Nanobody design against a putative RNA-directed DNA polymerase from the 50 kb inversion clade

Target sequence: MSKFDIEKFDGKISFSIWRVQMRVVLIQSRLKKVLDGKSKKPTSMTDDQWDELDEKTLSSIQLCLSNEVLLEVANKETVAALWLKLETLYMT

Starting nanobody, numbered sequentially along the chain: QVQLVESGGGSVQAGGSLRLSCAASGNVSSLDVMGWFRQGPGKEREGVASIILILGSTYYTDSVKGRFTISQDNAKNTIYLQMNSLKPEDTAMYFCAGARARSVRGVFDLDYGYWGRGTQVTVSS

The predicted pose of the binder on its target:
């Protein structure tokens, strides 16, 4: 699967498949650590650098969600929190 | 401040191909998404293709899917639009645009704050 072809998650397509595809994209972009939360911040990175990376990654993942799904997770302020909420809502 | 400069527009016959380029300069790290928009004669400006820069994810309007390909070269801060199988209906001024996604509600109501001057694409029968 190409990282250029990930579909927006709309709550109607398979979350399990979309989740795998998004994880592949994040791994390829070296952003997987952001999914796992701040405990995975490299010691070479400042807290401010981590927060900027997390915010940019969060905004980018939100662009891959339909408006309906985004409303369910819009109050999450980190990638890790958003990802956990999506898994809670859609992984059965 | 981000500056966007398009190139590659021109005239072709139907069935032909063109490749547009958009070079970004300035504070390019502030951008989350770049994309191509077009405005044909007497029409509203419409989105054509977009790319989420950090993820590489791409999106297309239905009328160009399978014919157009957006891509990026991160080393050059440049995006491209490869336009194949061009039709007269593709005739438009093509604009490069960039946005910083907001971290709050309305992420799909993007405020594209940076625009190029546009490059004309004309497809004759």
């Amino acid at each position: 699967m190409s990282k250029f072809d990930i579909e927006k998650f709309d709550g109607k397509i398979s979350f399990s498949i979309w989740r795998v595809q998004m994880r592949v994209v994040l791994i390829q972009s070296r952003l997987k650590k952001v999914l796992d939360g701040k405990s995975k911040k490299p010691t070479s990175m400042t807290d401010d650098q981590w927060d900027e990376l997390d915010e940019k990654t969060l905004s980018s993942i939100q662009l891959c969600l339909s408006n309906e799904v985004l409303l369910e997770v819009a109050n999450k302020e980190t990638v890790a929190a958003l990802w956990l909420k999506l898994e809670t809502l859609y992984m059965t | 401040q981000v500056q966007l400069v398009e190139s590659g527009g021109g005239s072709v016959q139907a069935g032909g191909s063109l490749r547009l380029s958009c070079a970004a300069s300035g504070n390019v790290s502030s951008l989350d998404v770049m994309g191509w928009f077009r405005q044909g004669p007497g029409k509203e400006r419409e989105g054509v293709a977009s790319i989420i820069l950090i993820l590489g994810s791409t999106y297309y309007t239905d009328s160009v899917k399978g014919r157009f390909t957006i891509s990026q070269d991160n080393a050059k801060n440049t995006i491209y639009l490869q336009m194949n199988s061009l039709k007269p209906e593709d005739t438009a001024m093509y604009f490069c645009a960039g946005a910083r996604a907001r971290s709050v509600r309305g992420v799909f109501d993007l405020d594209y704050g940076y625009w190029g001057r546009g490059t004309q694409v004309t497809v004759s029968s």

All structures and outcomes here come from computer predictions of the interface, and none was measured.

1. D32Y with I54M was expected to leave affinity about the same as in the starting design, the first reference. In CDR1, Asp32 had formed a salt bridge with target Lys56, whereas Tyr32 packed against that lysine and target Ser59. In CDR2, Met54 kept the isoleucine's contacts. Binder Leu31 lost its backbone hydrogen bond to Lys56, and binder Ala101 left target Leu63. The new packing may have offset these losses.

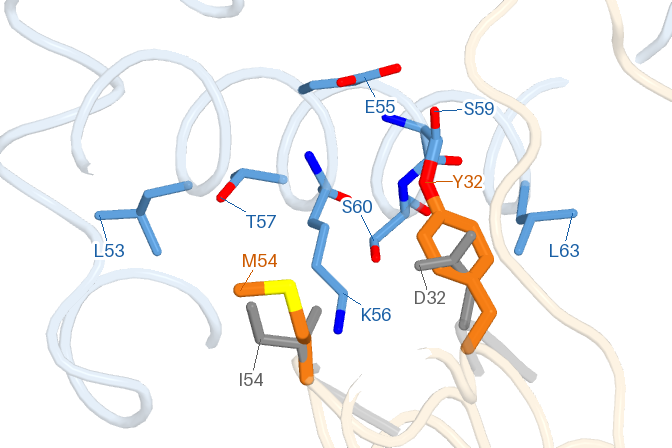
I54M and D32Y near target Lys56, Ser59 and Ser60, with old side chains in gray, new ones in orange and target residues in blue. In every panel, a dashed line is a polar contact in that particular model; the text follows the consensus of the predictions, so the two can differ.

2. With S30T and R105Q, little change in affinity was expected. Position 30 in CDR1 only grazed target Lys56 as either serine or threonine. In CDR3, Arg105 had no stable partner and Gln105 merely brushed target Asn67, so neither edit added a substantial contact. Binder Ile54 also stopped packing against Lys56.

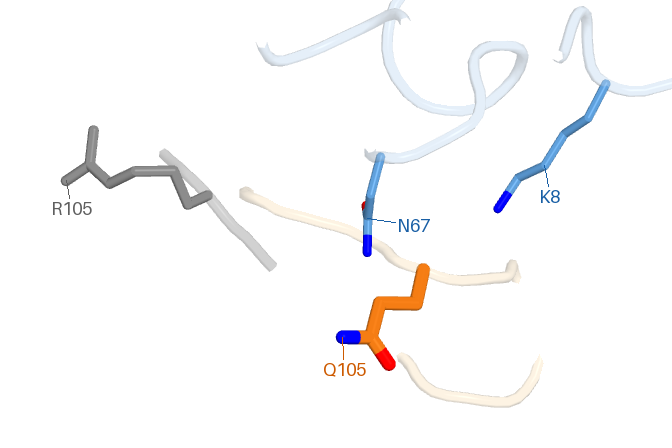
R105Q with target Lys8 and Asn67, the old binder overlaid on the new pose.

3. D32N and F108G together were expected to make no real difference to affinity. Asn32 traded the salt bridge for hydrogen bonds to target Ser59 and Ser60. In CDR3, Phe108 had rested against target Leu63, Asn67 and Leu70, while glycine only skimmed Asn67. Binder Tyr59 gained a hydrogen bond to the backbone of target Ile6, and binder Ala101 lost Leu63. Either the ring contributed little or the new bonds compensated for it.

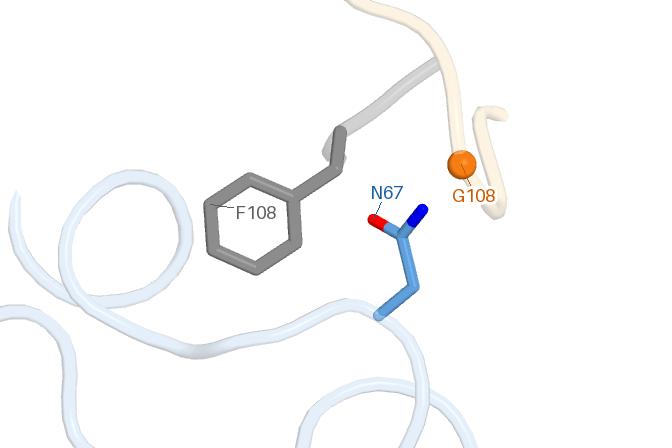
F108G beside target Asn67, with the old binder superimposed on the new pose.

4. I54N plus G106H was also expected to hold affinity steady. Asn54 kept the backbone hydrogen bond to target Ser29 and exchanged packing on target Leu31 and Lys56 for a hydrogen bond to target Ser60. In CDR3, Gly106 had lightly touched target Leu70, and histidine found no lasting partner. The pose shifted, and binder Tyr59 again bonded to the target's Ile6 backbone. Position 54 seemed able to accept a polar side chain with a partner nearby.

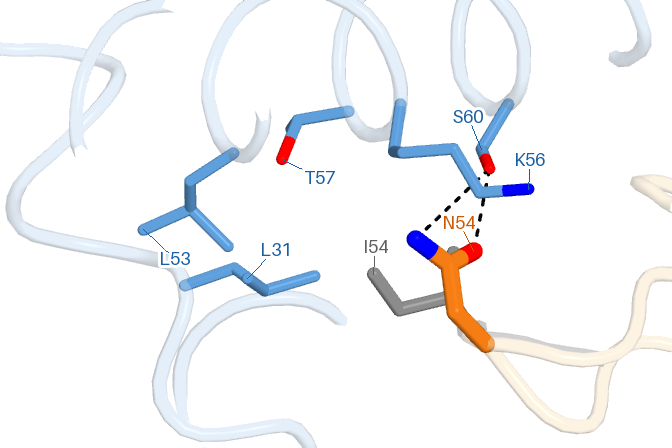
I54N among target Leu31, Lys56, Thr57 and Ser60.

5. I54L with T58A was expected to enhance affinity, and this variant became the reference. Leu54 gave up the backbone hydrogen bond to target Ser29 but extended its packing from target Leu31 and Lys56 to Thr57 and Ser60. Leucine branches farther from the backbone than isoleucine, which may have suited this helical surface. Also in CDR2, Thr58 had grazed target Phe4 and Asp5, and alanine grazed only Asp5. Binder Tyr59 gained the bond to the target's Ile6 backbone. Neither edit was tried alone, so the credit belonged to the pair.

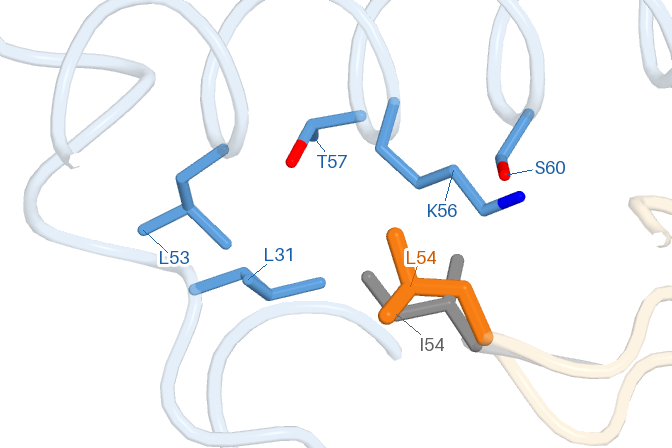
I54L with target Leu31, Lys56, Thr57 and Ser60.

6. For R105P, affinity was expected to stay near that of the new reference. Neither arginine nor proline made a steady contact with the target. Proline removes a positive charge and restricts the backbone, and CDR3 apparently tolerated both changes.

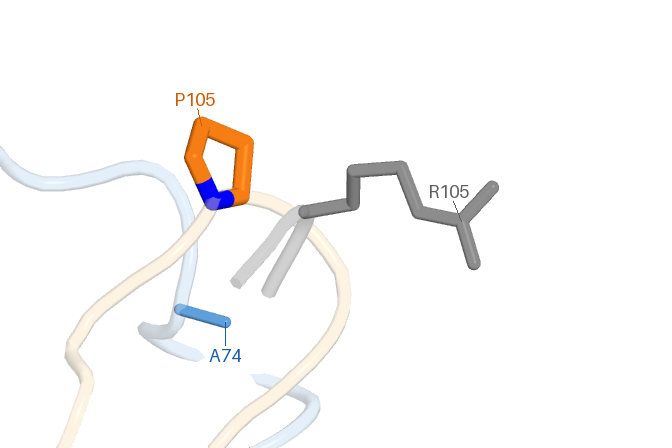
R105P shown with target Ala74.

7. A101N was expected to have little effect on affinity. Ala101 in CDR3 had packed against target Leu63. Asparagine kept that contact, packed against target Ser59 and hydrogen-bonded to both its side chain and backbone, while binder Phe108 lost Leu63. That loss, or the cost of stripping water from an amide, may have cancelled the gain.

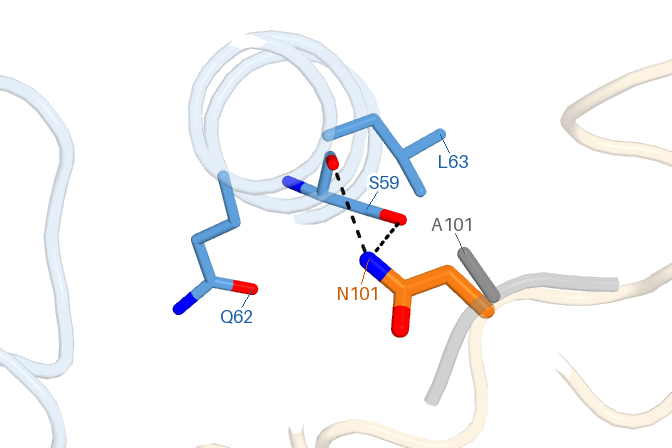
A101N next to target Ser59, Gln62 and Leu63.

8. D32Y combined with V33F was expected to reduce affinity sharply. In the reference, Asp32 paired with target Lys56 and binder Val33 packed against target Leu63, but the variant could not be placed reliably on the target. Tyr32 had been tolerated in variant 1, which cast suspicion on Phe33. Its ring may have been too bulky for the valine's space, although the two aromatic residues could also have been a problem only together.

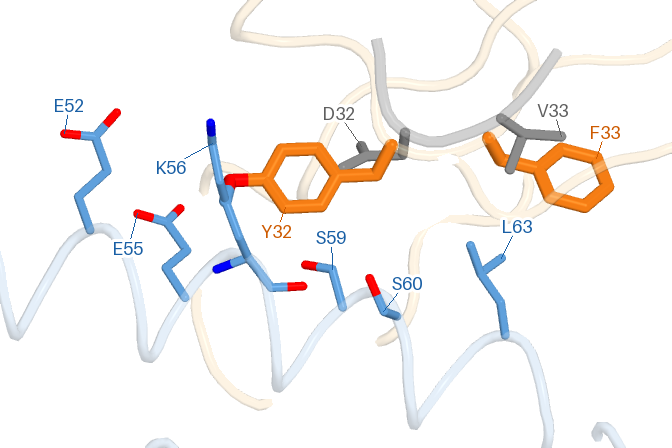
D32Y and V33F with target Glu55, Lys56, Ser59, Ser60 and Leu63.

9. L55T on its own was expected to reduce affinity greatly. Leu55 in CDR2 had packed against target Val25 and Ser60, and with threonine no dependable binding pose emerged. Threonine is shorter and carries a hydroxyl, so it probably could not supply the nonpolar contact needed between these two helical residues.

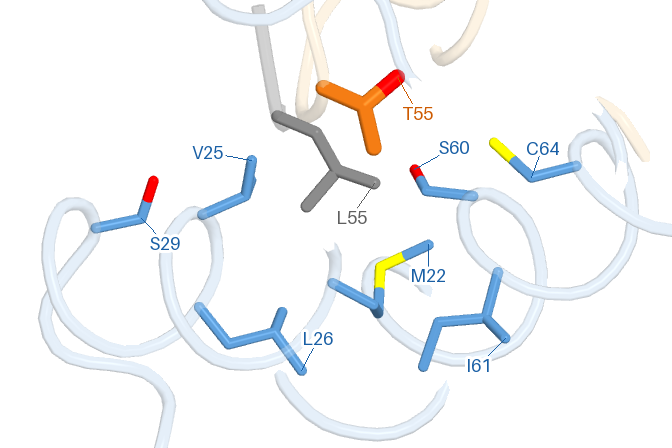
L55T amid target Met22, Val25, Leu26, Ser60 and Cys64.

10. L54I with L55N was expected to reduce affinity by a wide margin. Leu54 had covered target Leu31, Lys56, Thr57 and Ser60, beside Leu55 on target Val25 and Ser60, and the variant had no trustworthy pose. Isoleucine at 54 had been workable in the starting design, so Asn55 was the likelier cause. It is close to leucine in size but polar, which fitted a need for a hydrophobic side chain there.

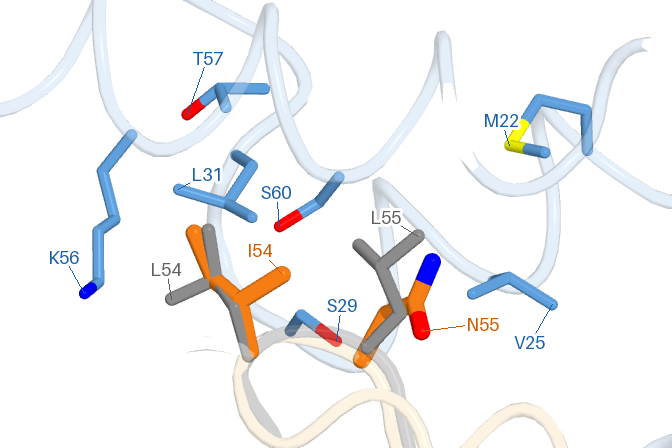
L55N and L54I near target Val25, Leu31, Lys56 and Ser60, with the variant overlaid on the earlier design's pose.

11. The single edit L31R was expected to reduce affinity severely. Binder Leu31 had hydrogen-bonded to target Lys56 through its backbone, which arginine could in principle also do, yet the complex was no longer predicted with confidence. The lost bond alone did not explain this, since variant 1 had managed without it. A positive charge near Lys56 may have been unfavorable, or the leucine may have supported the shape of CDR1.

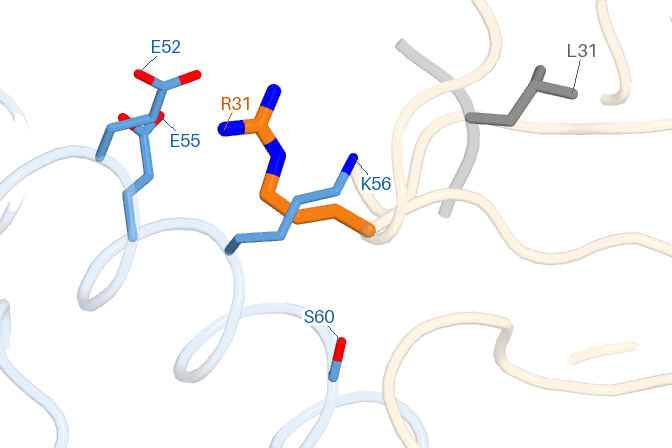
L31R near target Glu52, Glu55 and Lys56, with the variant superimposed on the earlier design's pose.

12. S29D together with I52L was expected to reduce affinity. Binder Asp29 in CDR1 kept the serine's backbone hydrogen bond to target Lys56. In CDR2, Ile52 had packed against target Ser60 and Leu63, but leucine reached only Leu63. Binder Leu54 also lost Ser60 and binder Phe108 lost Leu63, while binder Val104 and Val107 picked up target Leu70 and Leu63, respectively. Looser CDR2 packing was a plausible cause, though an effect of the new charge could not be excluded.

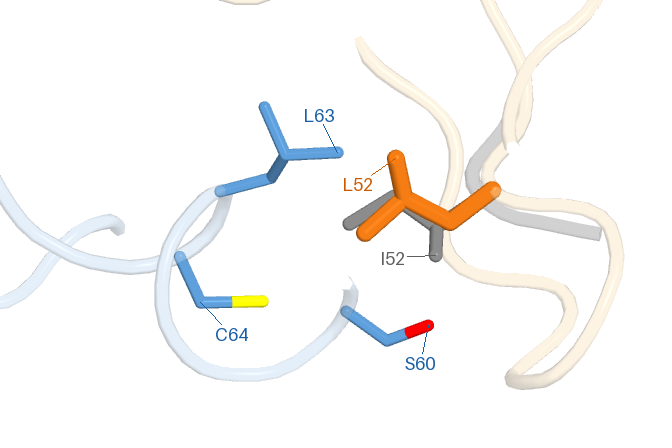
I52L beside target Ser60, Leu63 and Cys64.

13. G106F was expected to leave affinity essentially unchanged. Gly106 had no steady contact in the reference, and phenylalanine packed against target Lys8. Binder Thr69 reached target Met1 and binder Val104 reached target Gln62 and Leu70, while binder Phe108 lost target Leu63. Additional contacts evidently did not guarantee a better prediction.

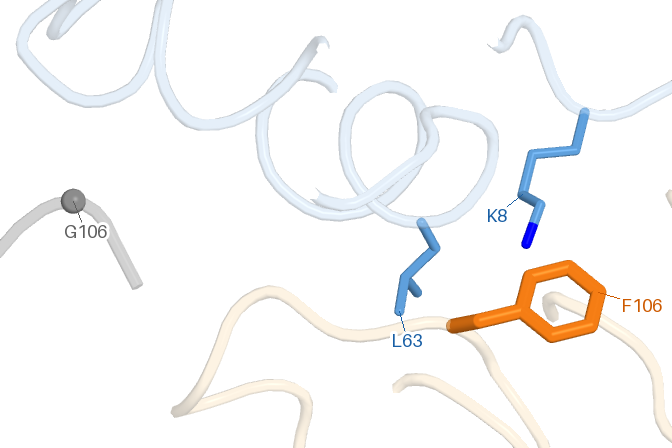
G106F with target Lys8 and Leu63, the old binder overlaid on the new pose.

14. For I51E with L55Y, the expectation was that the edits would reduce affinity drastically. Ile51 in CDR2 had no stable target contact, Leu55 had sat against target Val25 and Ser60, and the variant yielded no credible pose. Tyrosine may have been too large for that site. Position 51 usually faces the nanobody's core, however, so a charge there could also have disturbed the fold.

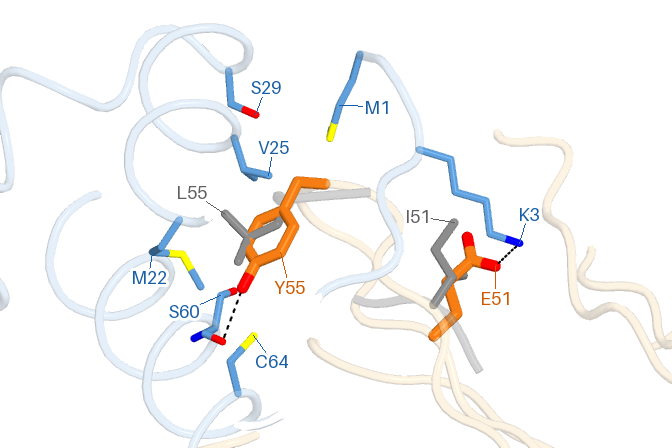
L55Y and I51E with target Met1, Lys3, Met22, Val25, Ser60 and Cys64.

15. L55I with R105P was expected to enhance affinity, and both edits were carried into a new reference. Ile55 packed against the same target residues as leucine, Val25 and Ser60. Pro105 had no steady contact, and binder Leu54 lost Ser60. Because R105P alone had been neutral in variant 6, the gain probably depended on Ile55. The contacts did not show why, but isoleucine retains leucine's size and hydrophobicity in a different shape that may have fitted better.

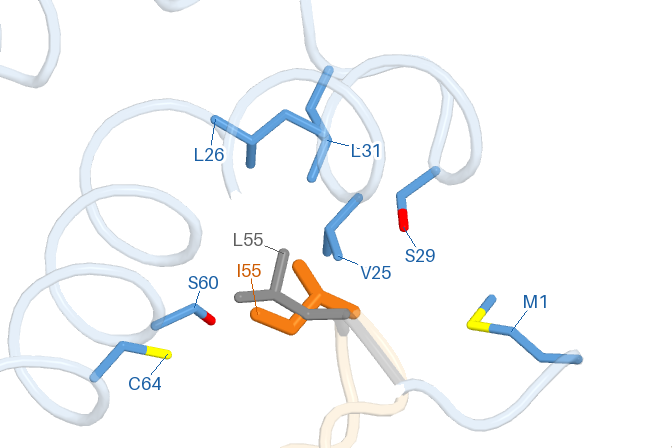
L55I among target Val25, Leu26, Ser29, Ser60 and Cys64.

16. S57V and A101N were expected to give much the same affinity as that reference. Ser57 in CDR2 had only brushed target Phe4, Ile6 and Val25, whereas valine packed against Ile6 and Val25. Binder Tyr59 gained target Cys64. Ala101 by now had a backbone hydrogen bond to target Ser59, and Asn101 bonded to that serine's side chain and backbone while staying on target Leu63. The new contacts brought no net benefit, and neither edit was kept.

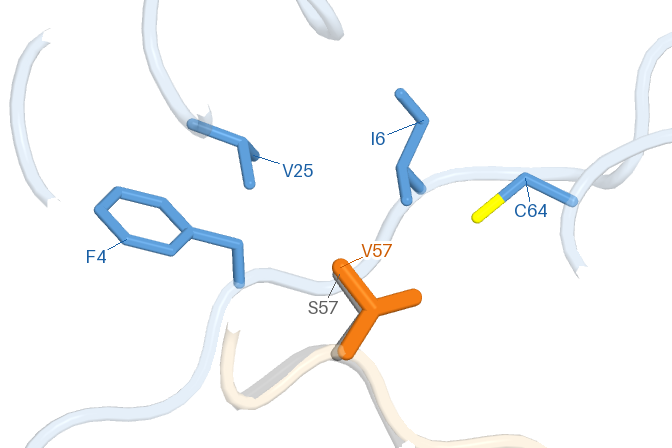
S57V near target Phe4, Ile6, Val25 and Cys64.

17. No appreciable change in affinity was expected from A101L. Leucine added packing on target Ser59 and Gln62 to the alanine's contact with target Leu63, but lost the backbone hydrogen bond to Ser59. Binder Phe108 gained target Ala74. As with asparagine, there seemed to be room for a larger side chain but no reward for it.

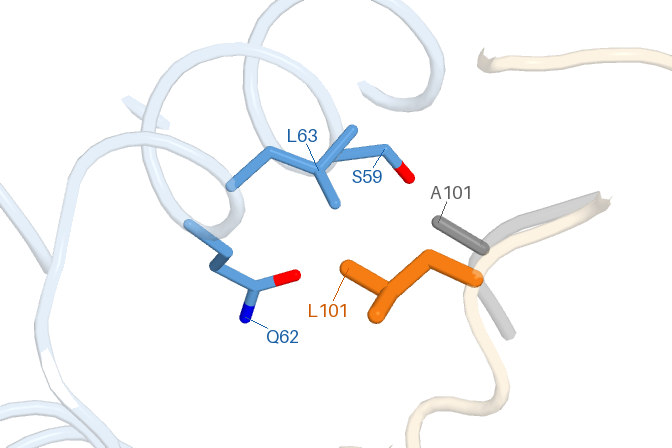
A101L beside target Ser59, Gln62 and Leu63.

18. S57V alone was expected to enhance affinity, and it was kept. Where serine had made only glancing contacts, valine packed against target Ile6, Val25 and Cys64, and binder Tyr59 again reached Cys64. Replacing a small polar side chain with a hydrophobic one plausibly suited this nonpolar patch. In variant 16, Val57 had not packed against Cys64, so Asn101 may have masked the benefit by slightly altering the fit.

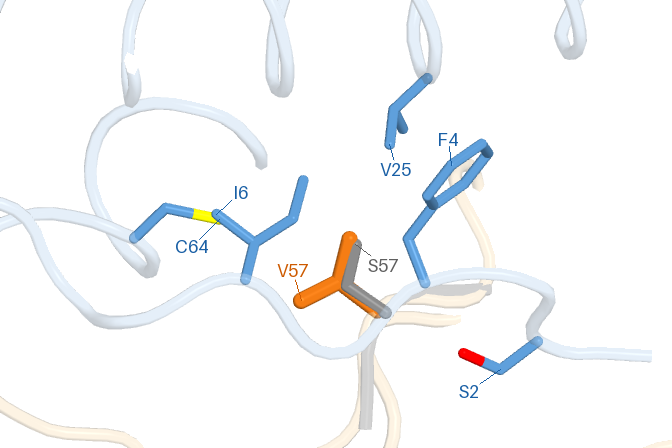
S57V with target Ser2, Phe4, Ile6, Val25 and Cys64.

The best design was variant 18, carrying I54L, L55I, S57V, T58A and R105P. It was expected to enhance affinity greatly over the start, although its modelled interface was only moderately confident.

Final sequence: QVQLVESGGGSVQAGGSLRLSCAASGNVSSLDVMGWFRQGPGKEREGVASIILLIGVAYYTDSVKGRFTISQDNAKNTIYLQMNSLKPEDTAMYFCAGARARSVPGVFDLDYGYWGRGTQVTVSS

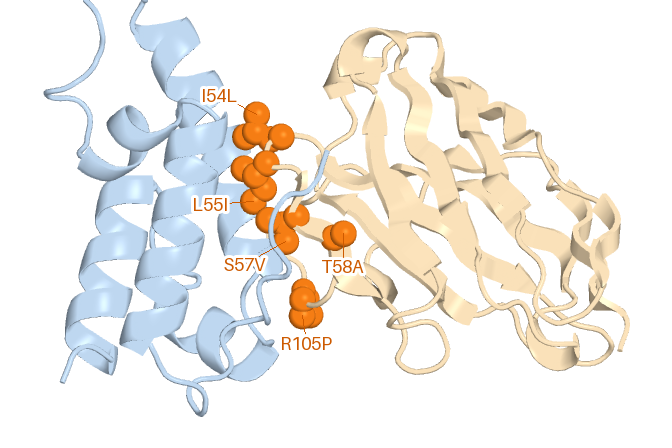
The whole final complex, with the target in pale blue, the binder in pale orange and side chains that differ from the start as orange spheres.

The predictions favored a binder built around nonpolar CDR2 side chains of moderate size. Ile52 lay against target Ser60 and Leu63, Leu54 against target Leu31, Lys56 and Thr57, Ile55 against target Val25 and Ser60, and Val57 against target Ile6, Val25 and Cys64. Binder Tyr59 added a hydrogen bond to the target's Ile6 backbone and packing on target Lys8 and Cys64. Position 55 appeared especially demanding, favoring isoleucine and accepting leucine, while position 54 was more forgiving.

In CDR1, the binder's Ser29 backbone and Asp32 side chain engaged target Lys56, though the salt bridge appeared replaceable. In CDR3, Ala101, Val107 and Leu110 covered target Leu63 and Pro105 rested on target Asn67, and larger side chains at 101 or 106 brought no predicted gain. The predictions argued most directly against threonine at binder position 55 and arginine at 31. Asparagine or tyrosine at 55, phenylalanine at 33, glutamate at 51, leucine at 52 and aspartate at 29 also warranted caution, though each was seen only alongside another edit.